The target is insulin-like growth factor-binding protein 7 from Percomorphaceae.

Target sequence: LNSVCLPPAPVIVTPPGQVYNVSGSQVYLSCEAVGVPTPVLTWRKVLGGKRKAALLPGDRDNLAIQTRGGPEKHQVTGWVLISPLTEEEDGSYECHAFNSKGEASAIGEIHLVESIDEIKTGLKEDEL

Starting minibinder sequence: DLERLKLKIYNAFREAGWKRLDIRFEEEGNRFVVKSKRDDDDDSEDEMMFRASQVERHIEIFRRFQ

Here is the predicted structure of the unmutated complex.
Amino acid sequence: LNSVCLPPAPVIVTPPGQVYNVSGSQVYLSCEAVGVPTPVLTWRKVLGGKRKAALLPGDRDNLAIQTRGGPEKHQVTGWVLISPLTEEEDGSYECHAFNSKGEASAIGEIHLVESIDEIKTGLKEDEL
Amino acid sequence: DLERLKLKIYNAFREAGWKRLDIRFEEEGNRFVVKSKRDDDDDSEDEMMFRASQVERHIEIFRRFQ
Repeated sequence: LNSVCLPPAPVIVTPPGQVYNVSGSQVYLSCEAVGVPTPVLTWRKVLGGKRKAALLPGDRDNLAIQTRGGPEKHQVTGWVLISPLTEEEDGSYECHAFNSKGEASAIGEIHLVESIDEIKTGLKEDEL
Repeated sequence: DLERLKLKIYNAFREAGWKRLDIRFEEEGNRFVVKSKRDDDDDSEDEMMFRASQVERHIEIFRRFQ
């Protein structure tokens, strides 16, 4: 069935996932929500070991926020775009969708790693 | 100056096909907000928001993620 009932309260239909990469790379998180009326989508970075979060883009020179939607689309997609990735971007990110009927959120993660080949769960090896 | 930066932003976003651009500088937060509305339809809206420092770096981010 391709017939979709769009809910009044927001629903996150594509939550952000987990992204792994090295310092200096380009990464993004994405999040997609539906709702009637079209939700407003915002991003926050979860801070420290406390339950605090900072609204993005904040004051970072390597980060931008992009959204695509519209008032009659009943769907909004948001992105956190980062280039280059540094230790400051490592951590958890909250995608938050809000309208007059409710709200929803989901957590994504960016993991800074030392080398991609050290996560050889797929056993791929780069040629020298 | 602000008007030269807006022109750089305008040209980059137009080259990527964003039309009917509204480029605002928000003093609170020191950031640019670039909005685009498609054609004669208010349904489709694109927006990008980034800190106003290092505008050329943010234009590069935009180009890489198009």

All structures and outcomes described here are computed predictions, plausible but untested by experiment.

The first trial introduces Q54N into a loop of the binder, and predicted affinity is higher. Both amide side chains rest against target Asp61, while binder His58 moves a hydrogen bond from the backbone of target Asp61 to that of Arg60. The shorter amide may fit this polar target loop better. This design becomes the template, the best so far and the basis for further mutation.

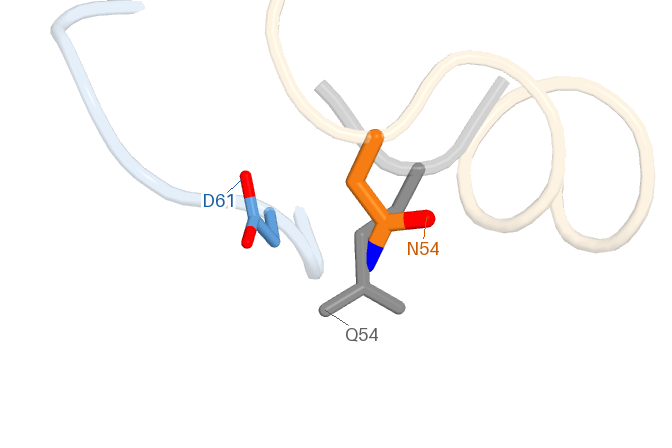
Q54N beside target Asp61, with the old side chain in gray, the new one in orange and the target in blue. Dashes in these pictures mark polar contacts in a single prediction; only those that persist from model to model count as bonds in the text.

The second trial pairs S44V, in a loop, with R64E, in the binder's second helix, and comes out ahead in the prediction. Val44 lies against target Arg68, which serine only grazed. Glu64 keeps arginine's contact with target Gln26 and adds a hydrogen bond to Ser83. Either the nonpolar packing or the new bond could be responsible, and both mutations enter the template.

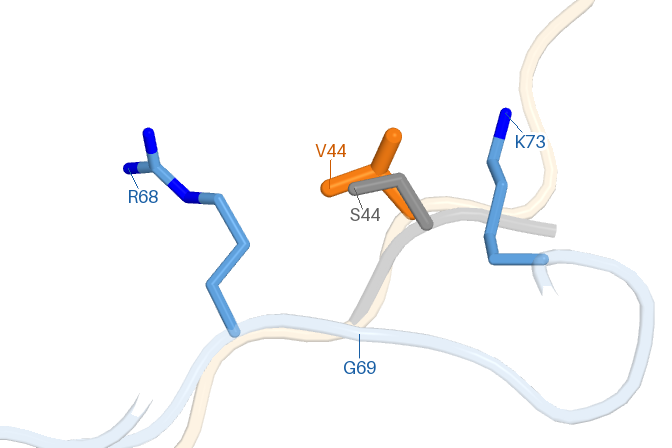
S44V near target Arg68, Gly69 and Lys73.

E45A, in the binder's third strand, is predicted to weaken binding. Glu45 makes a main-chain hydrogen bond with target Gly69 and lies against Gly70 and Pro71, whereas alanine hardly reaches the target. The longer side chain may help hold the two backbones together, and it stays.

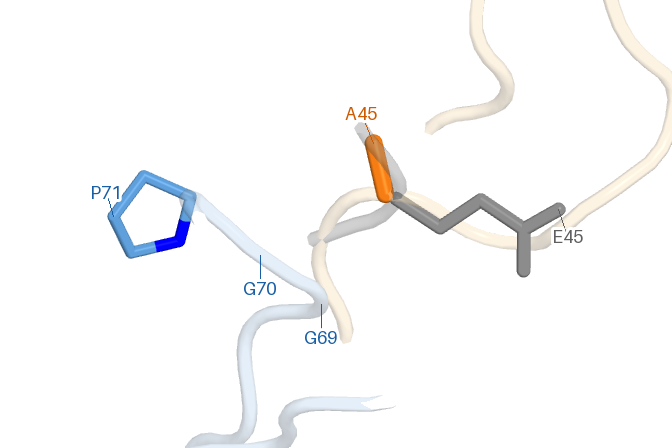
E45A with target Gly69, Gly70 and Pro71.

With F65L, in the second helix, predicted affinity is much lower. Phe65 touches target Gln26, Val27, Tyr28, Leu81 and Ile82, but leucine reaches only Leu81. Hydrophobicity alone seems insufficient on this largely nonpolar patch, which a flat ring covers better. The template is unchanged.

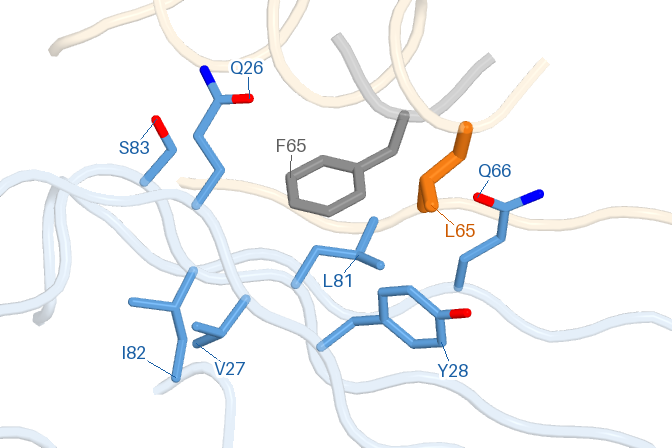
F65L among target Gln26, Val27, Tyr28, Leu81 and Ile82.

The loop mutations D43M and N54L together come out far behind in the prediction. Met43 removes a negative charge near target Glu72 and touches Lys73, while Leu54 still meets target Asp61. Binder Glu45 loses its packing against target Gly70 and Pro71. A nonpolar leucine beside a carboxylate may be costly, but the two mutations cannot be judged separately. Neither is kept.

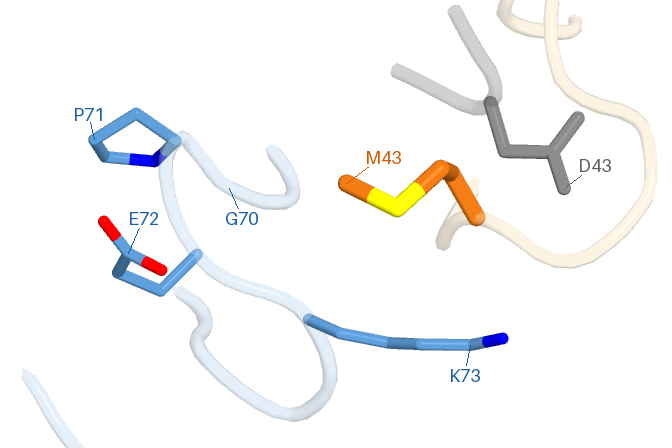
D43M beside target Gly70, Pro71, Glu72 and Lys73.

E47R reverses a charge in the third strand and leaves predicted affinity about the same. Either residue bonds to target Thr67 through the main chain, which may explain the indifference to charge. Elsewhere, binder Asp41 gains a salt bridge to target Lys73, while binder Glu45 loses packing. The template retains Glu47.

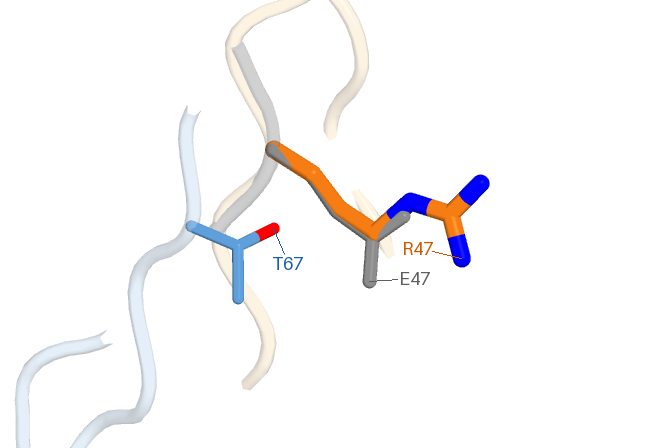
E47R next to target Thr67.

Further along that strand, M49T comes out level in the prediction. Like methionine, threonine touches target Pro57 and pairs its backbone with Ile65. A smaller residue well suited to strands apparently does the same job, and Met49 remains.

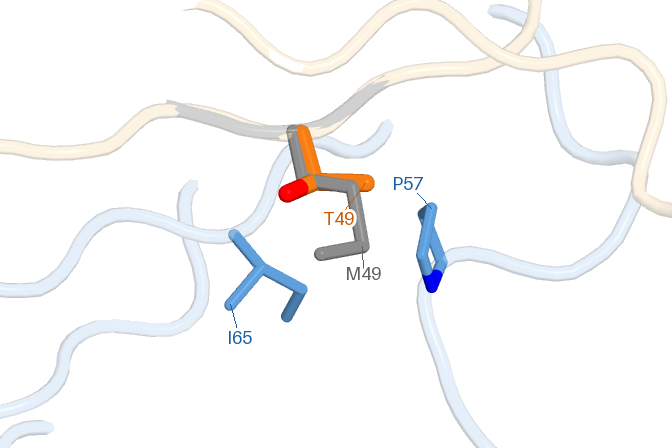
M49T with target Pro57 and Ile65.

Combining W18N in a loop with E64H in the second helix is predicted to weaken binding. Asn18 gives up tryptophan's contact with target Gln66. His64 still touches target Gln26 but lacks glutamate's hydrogen bond to Ser83. Either loss could matter, and both mutations are dropped.

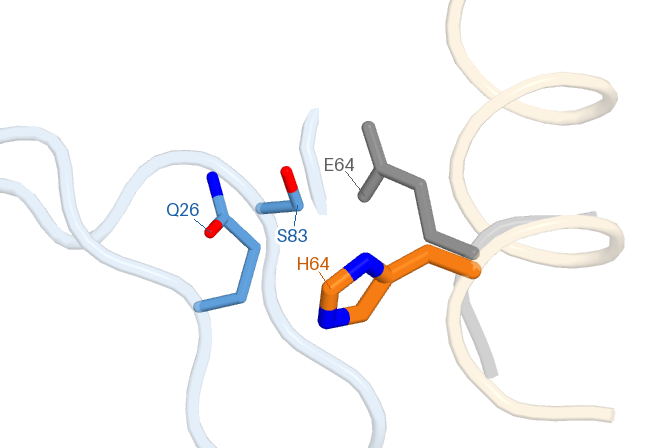
E64H near target Gln26 and Ser83.

The next trial joins D46S, in the third strand, with F65W, and predicted affinity is far lower. Serine cannot form the salt bridge that Asp46 makes with target Arg68. The bulkier Trp65 keeps target Tyr28 and Leu81 but loses Gln26, Val27 and Ile82. Charge pairing and ring fit change together, so neither can be singled out. The template stands.

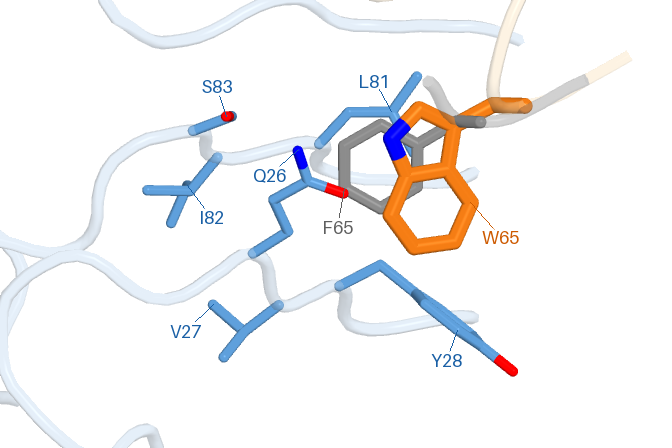
F65W among target Gln26, Val27, Tyr28, Leu81 and Ile82.

E47F is predicted to weaken binding greatly. Phe47 preserves the main-chain bond to target Thr67 and adds packing there. However, binder Glu45 loses its backbone bond to target Gly69, and binder Val44 shifts from target Arg68 to Thr38. Since arginine is tolerated here, the likely cause is a ring that disturbs the strand pairing, rather than the lost negative charge. Glu47 stays.

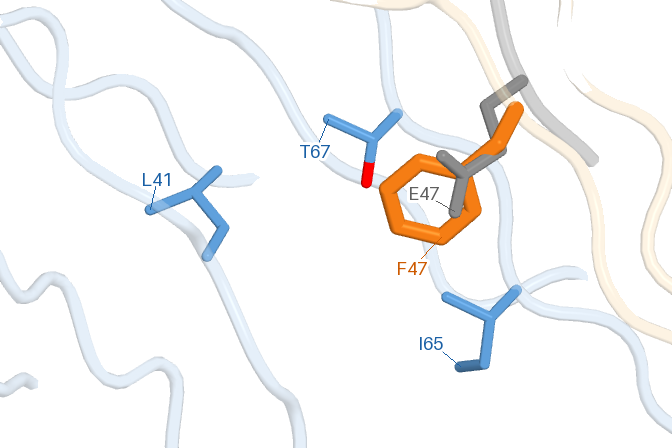
E47F with target Leu41, Ile65 and Thr67.

N54F comes out far behind in the prediction. Asparagine sits against target Asp61, whereas the ring lies against Asn62, Leu63 and Ala64, and binder His58 loses its bond to the backbone of target Arg60. Together with the glutamine and leucine variants, this suggests a site suited to a small polar residue. Asn54 is retained.

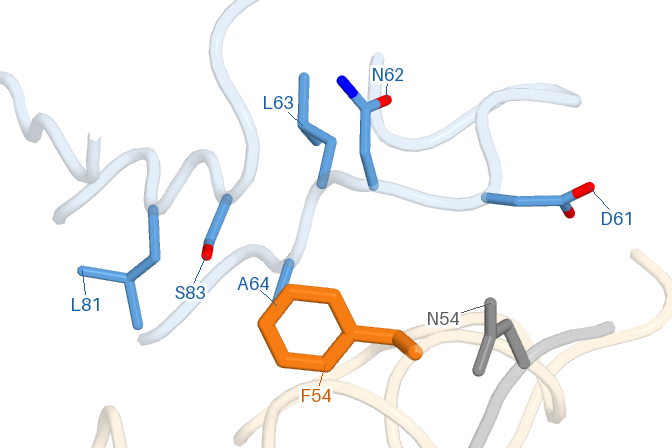
N54F, with the old binder overlaid on the new pose, near target Asp61, Asn62, Leu63 and Ala64.

For R51F, in the third strand, predicted affinity is higher. Arg51 touches target Asp59 and forms a salt bridge with it, while phenylalanine lies against both Gly58 and Asp59. Binder Asp41 and Asp43 also gain contacts with target Lys73. Glycine leaves the backbone accessible to a flat ring, and that packing may be worth more than the ion pair. Phe51 joins the template.

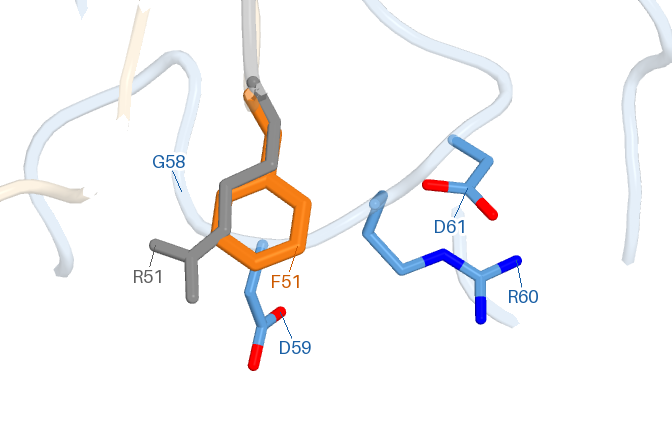
R51F beside target Gly58, Asp59, Arg60 and Asp61.

I61V and F65M, both in the second helix, are together predicted to weaken binding sharply. Ile61 contacts target Asn62, Leu63 and Leu81, but valine touches only Ser83. Met65 loses the ring's contacts with target Val27 and Ile82. The helix probably covers the nonpolar patch less fully, and the pair is set aside.

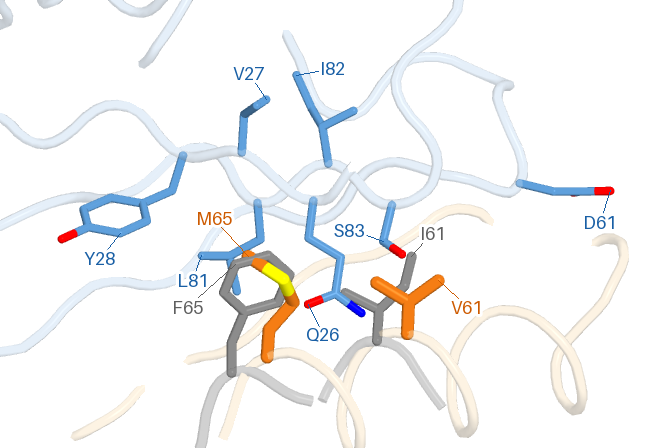
F65M and I61V with target Gln26, Val27, Tyr28, Leu81, Ile82 and Ser83.

I61V alone comes out behind in the prediction. Valine keeps target Asn62 and gains Ser83 but loses Leu63 and Leu81, and binder His58 loses its bonds to the backbones of target Asp61 and Leu63. Isoleucine's extra carbon appears to help seat the helix, and Ile61 stays. The drop is smaller than for the pair, suggesting that F65M carries its own cost.

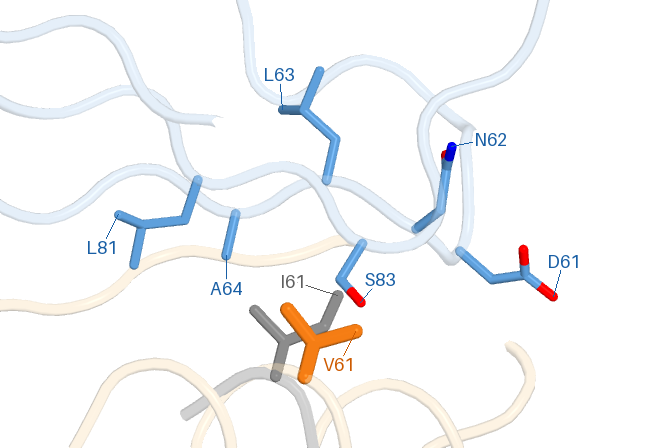
I61V near target Asn62, Leu63, Leu81 and Ser83.

With F65W on its own, predicted affinity is lower. Tryptophan reaches target Trp79 and donates a hydrogen bond to Gln66, yet again gives up Gln26, Val27 and Ile82. The new contacts apparently do not make up for phenylalanine's fit, so the template keeps Phe65.

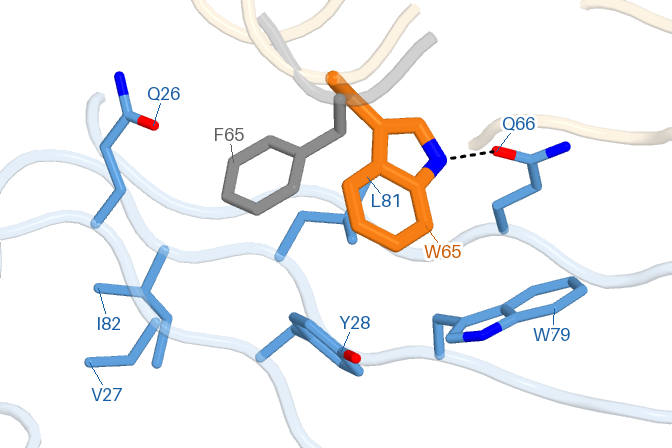
F65W among target Gln26, Val27, Tyr28, Gln66, Trp79, Leu81 and Ile82.

N30D, in the second strand, combined with E47R makes no appreciable difference to predicted binding. Binder residue 30 has no lasting contact with the target in either form, and Arg47 again preserves the main-chain bond to target Thr67. Neither mutation is adopted.

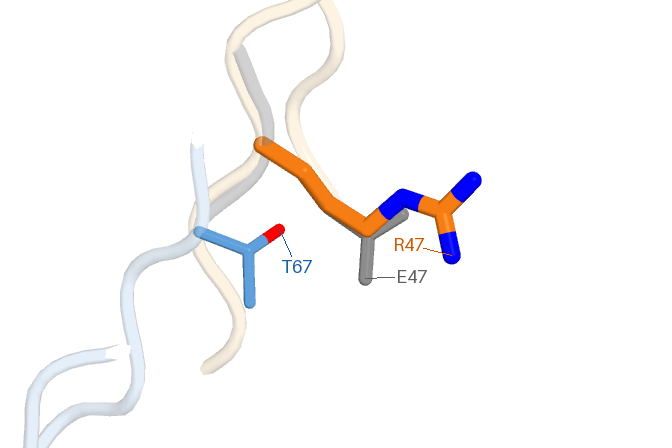
E47R beside target Thr67.

E56D and I61V, both in the second helix, come out behind in the prediction. Neither acid at binder position 56 engages the target steadily, while Val61 trades target Asn62, Leu63 and Leu81 for Ser83. The result resembles I61V alone, making valine the probable cause. The template is unchanged.

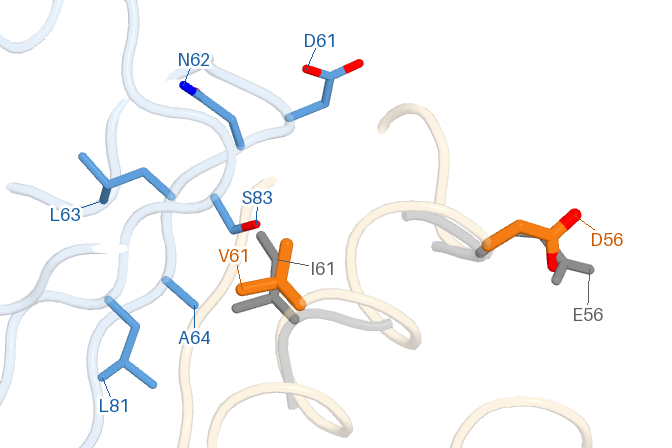
I61V and E56D with target Asn62, Leu63, Leu81 and Ser83.

The best design carries S44V, R51F, Q54N and R64E. It comes out far ahead of the starting design in the prediction, and its interface is modelled with confidence.

Final sequence: DLERLKLKIYNAFREAGWKRLDIRFEEEGNRFVVKSKRDDDDDVEDEMMFFASNVERHIEIFREFQ

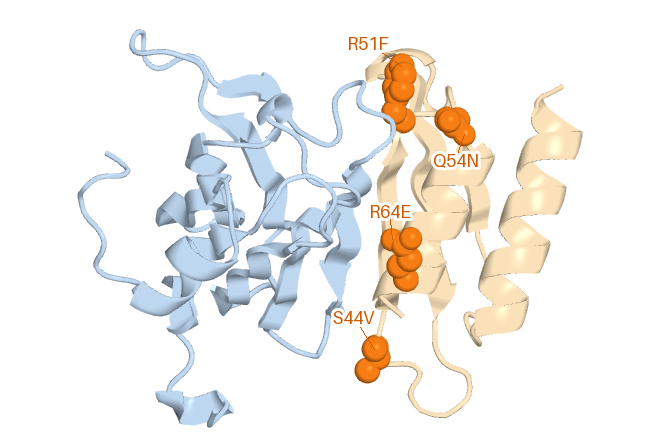
The final complex, with the target in pale blue, the binder in pale orange and the side chains that differ from the start as orange spheres.

Against this target, the predictions favor a binder that pairs a strand with the target's backbone and lays a helix alongside. Binder residues 45, 47 and 49 make main-chain bonds to target Gly69, Thr67 and Ile65, while binder Asp46 pairs with target Arg68. On this binder strand, position 45 prefers glutamate to alanine, 47 accepts glutamate or arginine, and 49 accepts methionine or threonine. Position 51 does better with a phenyl ring over target Gly58 and Asp59.

On the helix, the predictions favor Ile61 and Phe65 against the nonpolar patch around target Leu81, with binder His58 bonding to the target's backbone. Binder position 54 suits a small amide beside target Asp61, and binder Val44 and Glu64 are supported as a pair. The changes to avoid are shrinking binder residues 45 or 61, placing phenylalanine at 47 or 54, and replacing Phe65 with either an aliphatic side chain or a larger ring.